A minibinder on the strands of bursicon-beta

The surface covered by this binder was made of several strand segments and a short loop of bursicon-beta from Littorinimorpha. It offered methionines, valines, threonines, a leucine and a proline, along with a pair of arginines. The structures and outcomes that follow were all computed, so every statement about binding is a prediction with no affinity measurement behind it.

The target sequence: MVMTLTLTLTFTLTLHSAGAQGNDNCQLIPVRENIIKETTVLHLNRQVQASCSAEVNLHKCEGQCESKVIPSVRHARGFRRDCRCCKEGTIRTRTVPLTRCFHNGELLVGVMDMAEVSDLESCSCVSCMN

The starting binder, 63 residues long: MEKYVKFEYEGERYRLTLEEFERFAEKHFEEVYRDEEDGFVVYRDSDGNKYLIYKNMLAILLQ

Structure prediction before any mutation:
Amino acid sequence: MVMTLTLTLTFTLTLHSAGAQGNDNCQLIPVRENIIKETTVLHLNRQVQASCSAEVNLHKCEGQCESKVIPSVRHARGFRRDCRCCKEGTIRTRTVPLTRCFHNGELLVGVMDMAEVSDLESCSCVSCMN
Amino acid sequence: MEKYVKFEYEGERYRLTLEEFERFAEKHFEEVYRDEEDGFVVYRDSDGNKYLIYKNMLAILLQ
């Protein structure tokens, strides 16, 4: 009875830990990026060409995904490949203000523009063929 | 604080501080975008002019 209980608890704990998603480590990571846009802005009631920029908090997908090569009689070369890559899941479009606008290297005081950027909302391990 | 926004609305000329302009635009212009996370807002008047307000700055957008 005691040995049976001990063995059962050991197997139970092992089975519960097997619920993890293999060895995947594909994570959504905060990153700070400098967004730059060449545009025409209004400065002192005149249109001028400017390089407008801002540092923006965005996200990246980073990490590893489990890939496998398995013997298979269904494939011409005798192997099935399951290649998985850490890629974007969902994407959010953001509009960000560009608060530093330069004309010929000179900062245009009180001048801003906007840019649309795509930010990542999630990451997942998916087929590398997508 | 001493900067003024000059514009025309319904045939009348206005000269407002940025704070006054923001309250005016909230009542009379269309809010076309608001980002609470970054703290900026864009208003559009009836003529299609877009006004970006961010950190006590105002810019008129050409697009």
């Amino acid at each position: 009875m005691v040995m049976t209980l001990t063995l059962t608890l050991t197997f139970t704990l092992t089975l519960h830990s097997a619920g993890a998603q293999g060895n995947d480590n594909c994570q959504l990571i905060p990153v700070r990026e400098n967004i730059i846009k060449e545009t025409t802005v209004l400065h002192l009631n005149r249109q001028v060409q400017a390089s407008c920029s801002a540092e923006v908090n965005l996200h990246k997908c980073e990490g590893q995904c489990e890939s496998k090569v398995i013997p298979s009689v269904r494939h011409a070369r005798g192997f099935r490949r399951d290649c998985r890559c850490c890629k974007e899941g969902t994407i959010r479009t953001r509009t960000v203000p560009l608060t530093r606008c330069f004309h010929n290297g000179e900062l245009l005081v009180g001048v801003m523009d906007m840019a649309e950027v795509s930010d990542l909302e999630s990451c997942s391990c998916v087929s590398c063929m997508n | 604080m001493e900067k003024y926004v000059k514009f025309e609305y319904e045939g009348e000329r206005y000269r407002l501080t940025l704070e006054e302009f923001e309250r005016f635009a909230e009542k009379h212009f269309e809010e076309v975008y608001r980002d609470e996370e970054d703290g900026f807002v864009v208003y559009r008047d009836s003529d299609g002019n877009k006004y970006l307000i961010y950190k006590n700055m105002l810019a008129i957008l050409l697009q």

At the outset, the binder's Phe40, Val42, Leu52 and Tyr54 lay against the target stretches around Pro97, Met112 and Met114. Its tail reached the target's Leu42, and its Glu37 and Asp38 paired with the target's Arg92 and Arg94. Each mutant was built on the best design so far, called the template, and compared with it.

The first mutant had glutamine in place of Tyr54, in the binder's fifth strand, and was far less likely to bind, by the model. The tyrosine had rested on the target's Pro97, Thr99 and Met112, and without it no reliable complex emerged. A flexible amide was probably a poor substitute for a broad ring on this largely nonpolar patch.

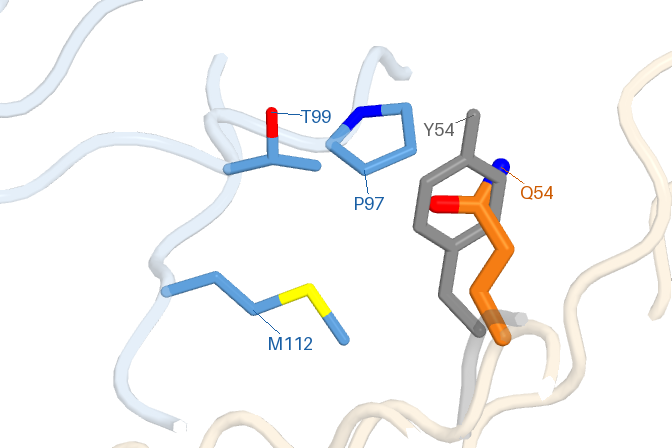
Glutamine in place of Tyr54 near the target's Pro97, Thr99 and Met112, with the old side chain gray, the new one orange and target residues blue. Each close-up shows one of several predicted models, with close polar atoms joined by dashes; the text counts only contacts that most of the models share.

Glutamine in place of Ile60, in the sixth strand, was predicted to bind more tightly. Both side chains lay against the target's Leu42. Elsewhere, the binder's Phe40 gained contact with Met114 and its Ala59 with Val111, while its Leu62 lost the target's Val41. Glutamine may have kept the packing through its methylenes while offering a polar tip to water. This mutant became the template.

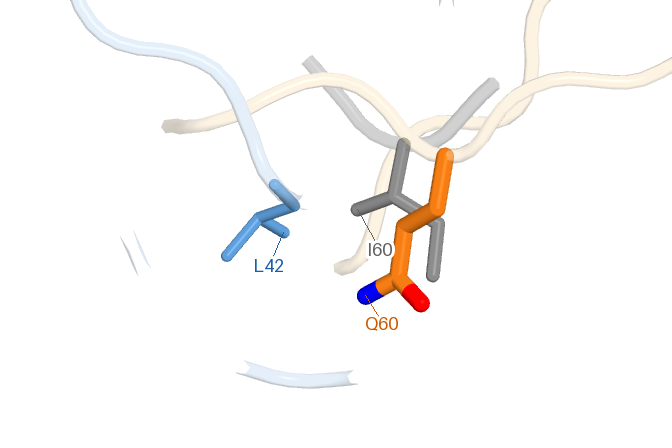
Glutamine in place of Ile60, beside the target's Leu42.

With histidine in place of Leu58, in the same strand, the predicted loss was large. The leucine had only grazed the target's Gly110 and Met112, yet the mutant could not be placed on the target with confidence. So light a contact hardly explained the result; perhaps the polar ring disturbed the binder's own packing.

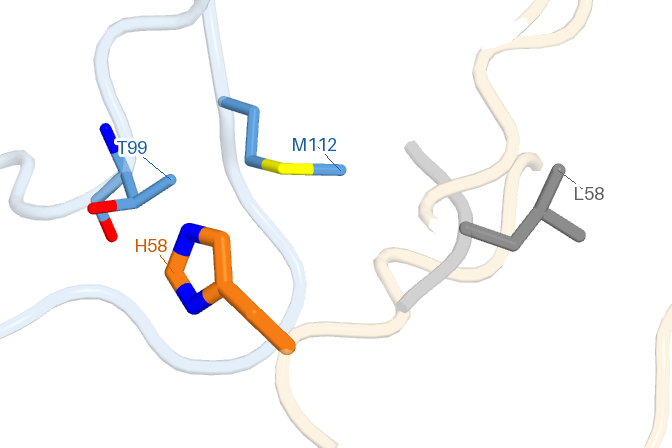
Histidine in place of Leu58, superimposed on the template's pose near the target's Thr99 and Met112.

The next mutant combined leucine in place of Ile53 with proline in place of Leu62, and the pair was predicted to improve binding. Position 53, in the fifth strand, had no lasting contact with the target in either form. In the tail, Leu62 had touched the target's Thr40, Leu42 and Gln47, whereas proline sat on Val41 and Leu42. The binder's Tyr33 also stopped packing against Thr95. Proline may have stiffened the tail, but neither replacement was tested alone, so the credit could not be assigned. Both were carried forward.

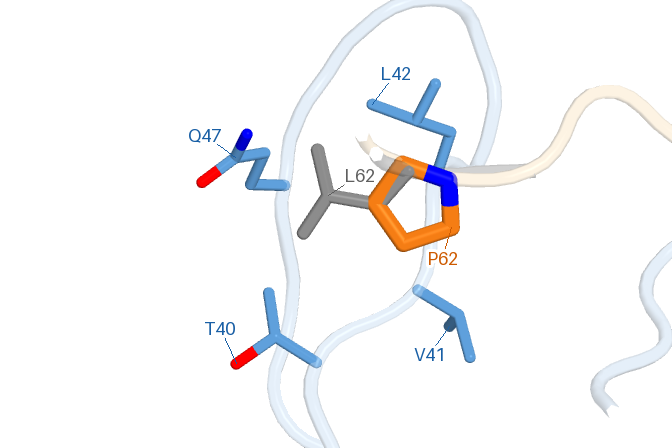
Proline in place of Leu62, with the target's Thr40, Val41, Leu42 and Gln47.

Glutamine in place of the binder's Val42, in the fourth strand, was predicted to bind more weakly. Valine had packed against the target's Met114, which glutamine only brushed. The greasy methionine side chain apparently preferred a hydrocarbon neighbor.

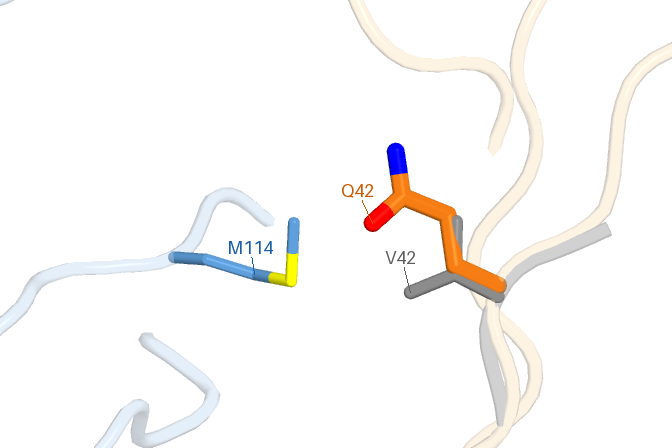
Glutamine in place of the binder's Val42, near the target's Met114.

Phenylalanine in place of Tyr54 gave a predicted loss. The ring still covered the target's Pro97, Thr99 and Met112, so the contacts did not account for the difference. Taken with the glutamine mutant, this suggested that the ring did much of the work and that the hydroxyl added something, possibly by suiting a partly wet edge.

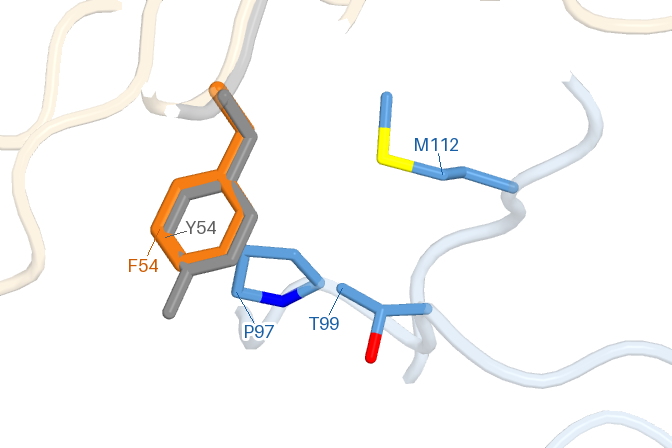
Phenylalanine in place of Tyr54, with the target's Pro97, Thr99 and Met112.

Glutamate in place of Leu61, in the binder's tail, made binding much less likely, by the model. In this template the leucine had lightly touched the target's Leu42, Met112, Asp113 and Met114; the mutant found no dependable binding position. A carboxylate would be costly to shield from water among those nonpolar side chains, and Asp113 may have repelled it.

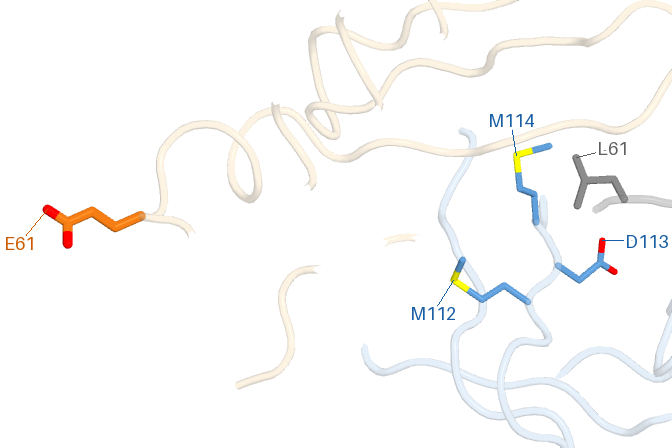
Glutamate in place of Leu61, superimposed on the template's pose near the target's Met112, Asp113 and Met114.

Glutamate in place of Gln60 was predicted to impair binding severely. It still lay against the target's Leu42, and the binder's Tyr33 even regained its packing on Thr95. Since the two side chains are nearly identical in shape, the likely cause was the negative charge beside a hydrophobic residue.

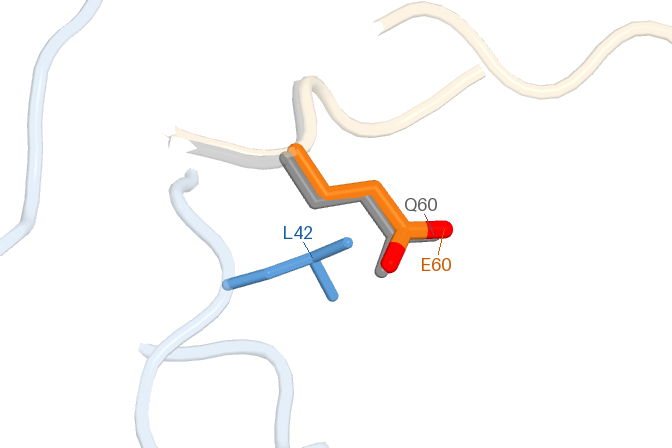
Glutamate in place of Gln60, beside the target's Leu42.

Valine in place of Gln60 was also predicted to bind more weakly. The shorter side chain scarcely reached the target's Leu42, although the binder's Leu61 settled against Met114. Isoleucine had reached Leu42 and still trailed glutamine, so length was not the whole story. The position seemed to favor a long, uncharged side chain without a branch next to the backbone.

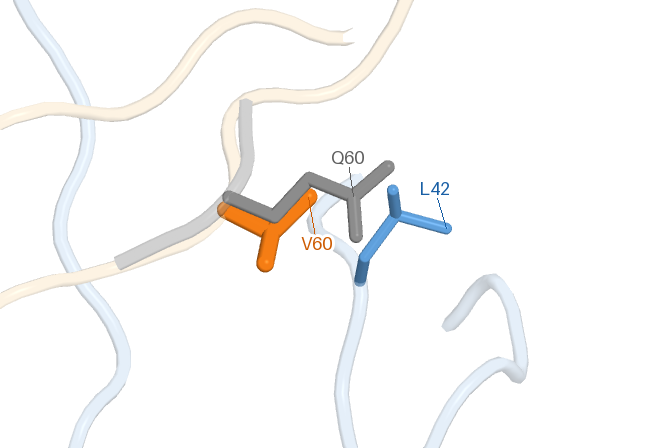
Valine in place of Gln60, near the target's Leu42.

Phenylalanine in place of Leu52, in the fifth strand, brought a large predicted loss. Leucine had sat against the target's Met112 and Met114, and the ring kept both while extending to Pro97. The binder's Leu61 gained Met114, but its Ala59 lost Val111. The extra bulk may have shifted the neighboring strand: touching more of the target did not mean fitting it better.

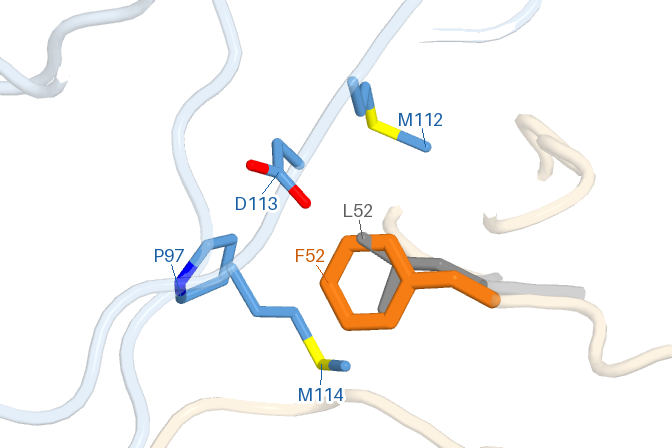
Phenylalanine in place of Leu52, with the target's Pro97, Met112, Asp113 and Met114.

Serine in place of Asp35, in the third strand, produced a predicted gain. Either residue only skimmed the target's Thr95, and the visible changes were nearby. The binder's Tyr33 packed against Thr95 again, its Glu37 lay along Arg94, and its Phe40 traded Met114 for Val96. Removing a charge from this acidic part of the binder may have let it settle on the target strand. The serine mutant became the template.

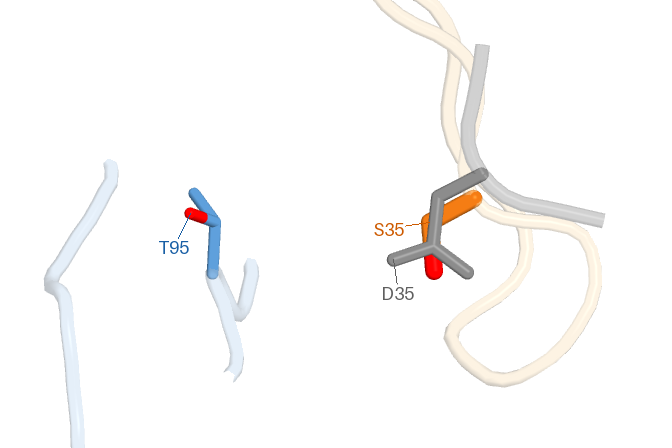
Serine in place of Asp35, near the target's Thr95.

Alanine in place of Leu58 was less likely to bind, by the model. Like leucine, it made only glancing contact with the target's Gly110 and Met112, leaving the loss unexplained at the interface. With both alanine and histidine falling short, leucine's nonpolar bulk plausibly helped to support the binder's sixth strand.

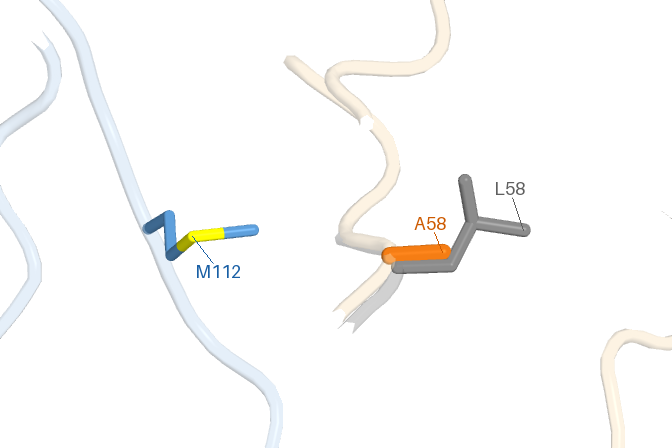
Alanine in place of Leu58, near the target's Met112.

Tyrosine in place of Leu61 was predicted to bind far more weakly. It packed against the target's Met114, as leucine did in this template, while the binder's Glu37 lost its packing along Arg94. That seemed little for so large an effect. Considering the glutamate mutant too, the site probably needed a nonpolar side chain of moderate size.

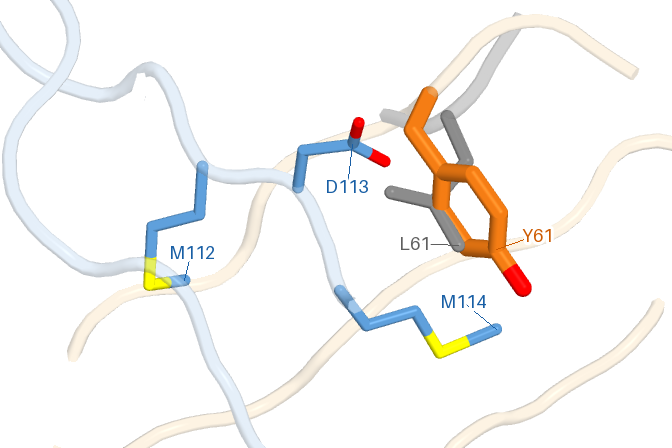
Tyrosine in place of Leu61, with the target's Met112, Asp113 and Met114.

Leucine in place of Phe40, in the fourth strand, left predicted binding essentially unchanged. It covered the target's Thr95, Val96 and Pro97 just as the ring had, suggesting that hydrophobic coverage mattered here more than aromaticity. The template kept its phenylalanine.

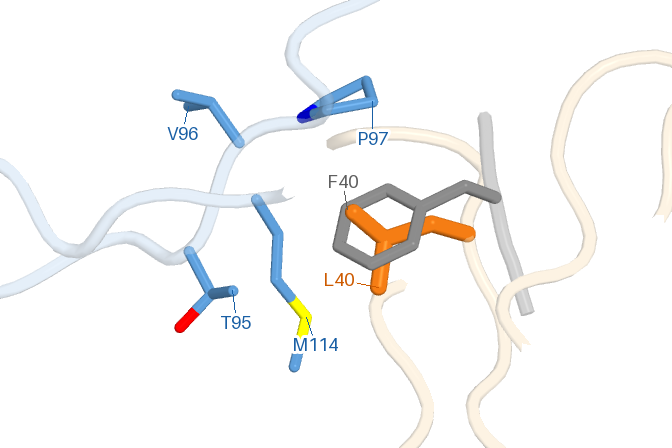
Leucine in place of Phe40, with the target's Thr95, Val96, Pro97 and Met114.

Lysine in place of Ser35, together with tyrosine in place of Leu52, was predicted to impair binding greatly. Serine had been just within reach of the target's Thr95, and leucine had packed against Met112 and Met114; the double mutant yielded no trustworthy complex. The earlier phenylalanine made a ring at position 52 a reasonable suspect, but the lysine's share remained unknown.

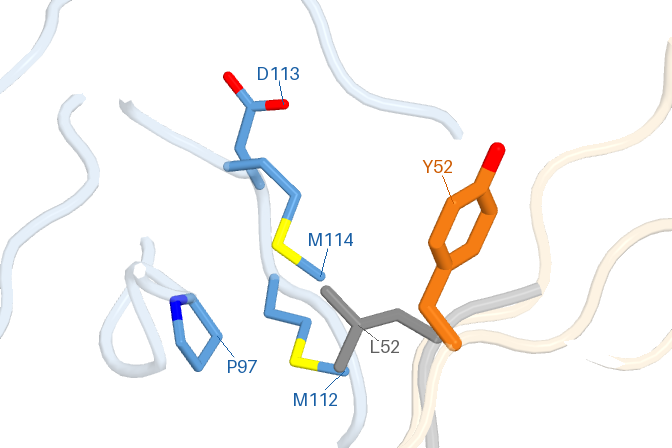
Tyrosine in place of Leu52, with the target's Pro97, Met112, Asp113 and Met114.

Histidine in place of Glu37, in the loop after the third strand, was predicted to bind more weakly. Glutamate had formed salt bridges with the target's Arg92 and Arg94 and had packed along the latter. Histidine, shorter and mostly neutral, kept only a faint touch on Arg94. The binder's Phe40 regained Met114, but that apparently could not make up for the lost charge pairing.

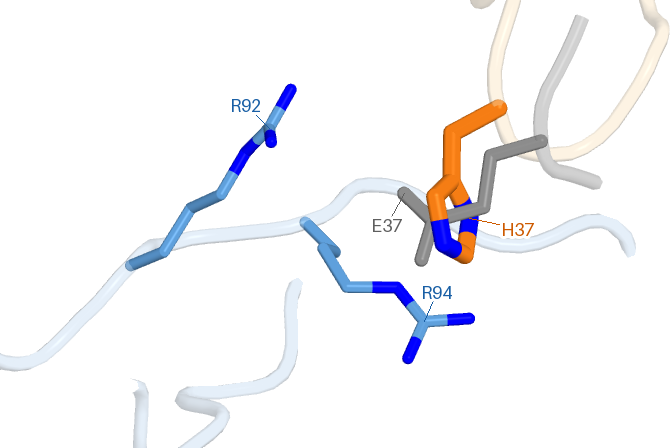
Histidine in place of Glu37, near the target's Arg92 and Arg94.

With leucine in place of the binder's Val42, the model saw no real change in binding. Packing against the target's Met114 was preserved, while the binder's Phe40 picked up Met114 and its Tyr33 lost Thr95. Set beside the glutamine mutant, this implied some freedom in size as long as the side chain stayed nonpolar. Valine was retained.

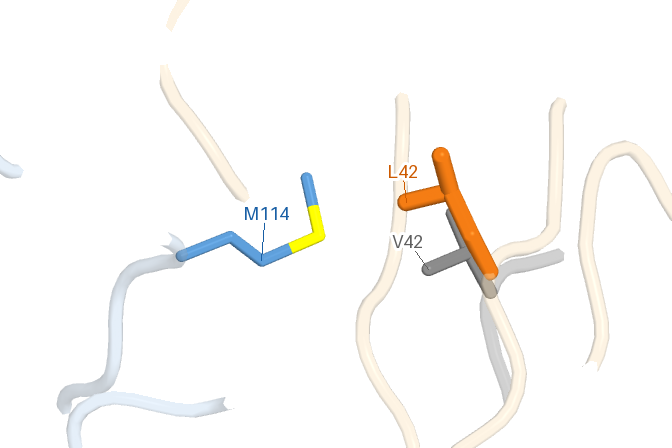
Leucine in place of the binder's Val42, beside the target's Met114.

Leucine in place of Phe40, combined with methionine in place of Leu52, gave a predicted loss. The new leucine held the target's Val96 and Pro97 but not Thr95. Methionine added Pro97 to the existing contacts with Met112 and Met114, and the binder's Ala59 lost Val111, just as with phenylalanine at position 52. Because the replacement at position 40 had been neutral alone, methionine was the likelier cause, although the two may have interacted.

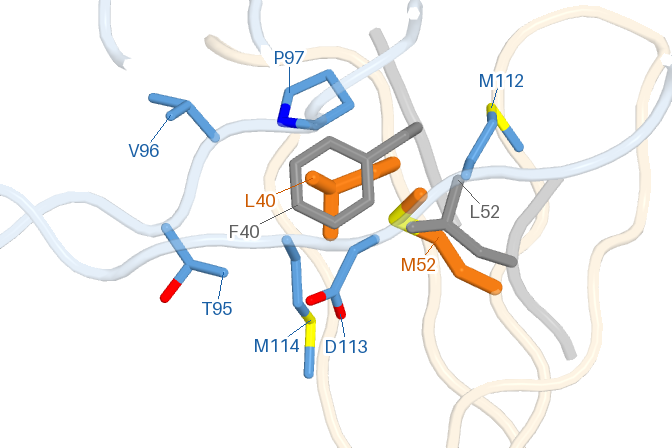
Leucine in place of Phe40 and methionine in place of Leu52, with the target's Thr95, Val96, Pro97, Met112, Asp113 and Met114.

The best design overall was therefore the template carrying Ser35, Leu53, Gln60 and Pro62. It was predicted to bind far more tightly than the starting binder, with a confidently modelled interface.

Its sequence: MEKYVKFEYEGERYRLTLEEFERFAEKHFEEVYRSEEDGFVVYRDSDGNKYLLYKNMLAQLPQ

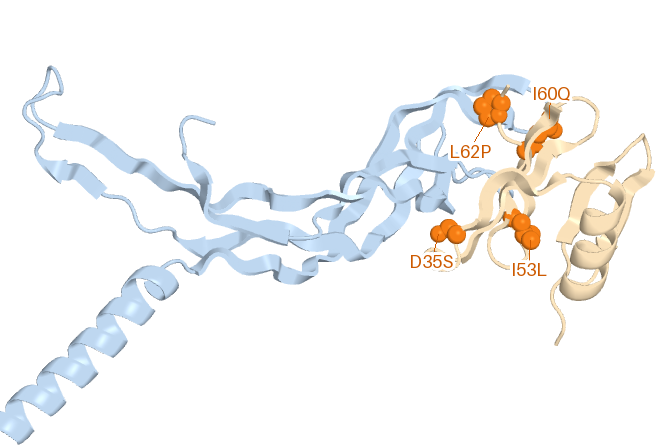
The whole final complex, with the target pale blue, the binder pale orange and the side chains that differ from the start as orange spheres.

For this target, the predictions favored a closely fitted nonpolar face over Pro97, Met112 and Met114. On the binder, that meant tyrosine at position 54, leucine at 52 and 61, valine or leucine at 42, and phenylalanine or leucine at 40, with Leu58 apparently in support. Around that face, they favored glutamate at 37 for the target's Arg92 and Arg94, with the unvaried Asp38 beside it, a small neutral serine at 35, and glutamine at 60 against the target's Leu42. Leu53 and Pro62 were favored as a pair. The predictions argued against negative charge at binder positions 60 and 61, aromatic rings at 52 and 61, glutamine at 42 or 54, and giving up the acid at 37 that faced the arginines.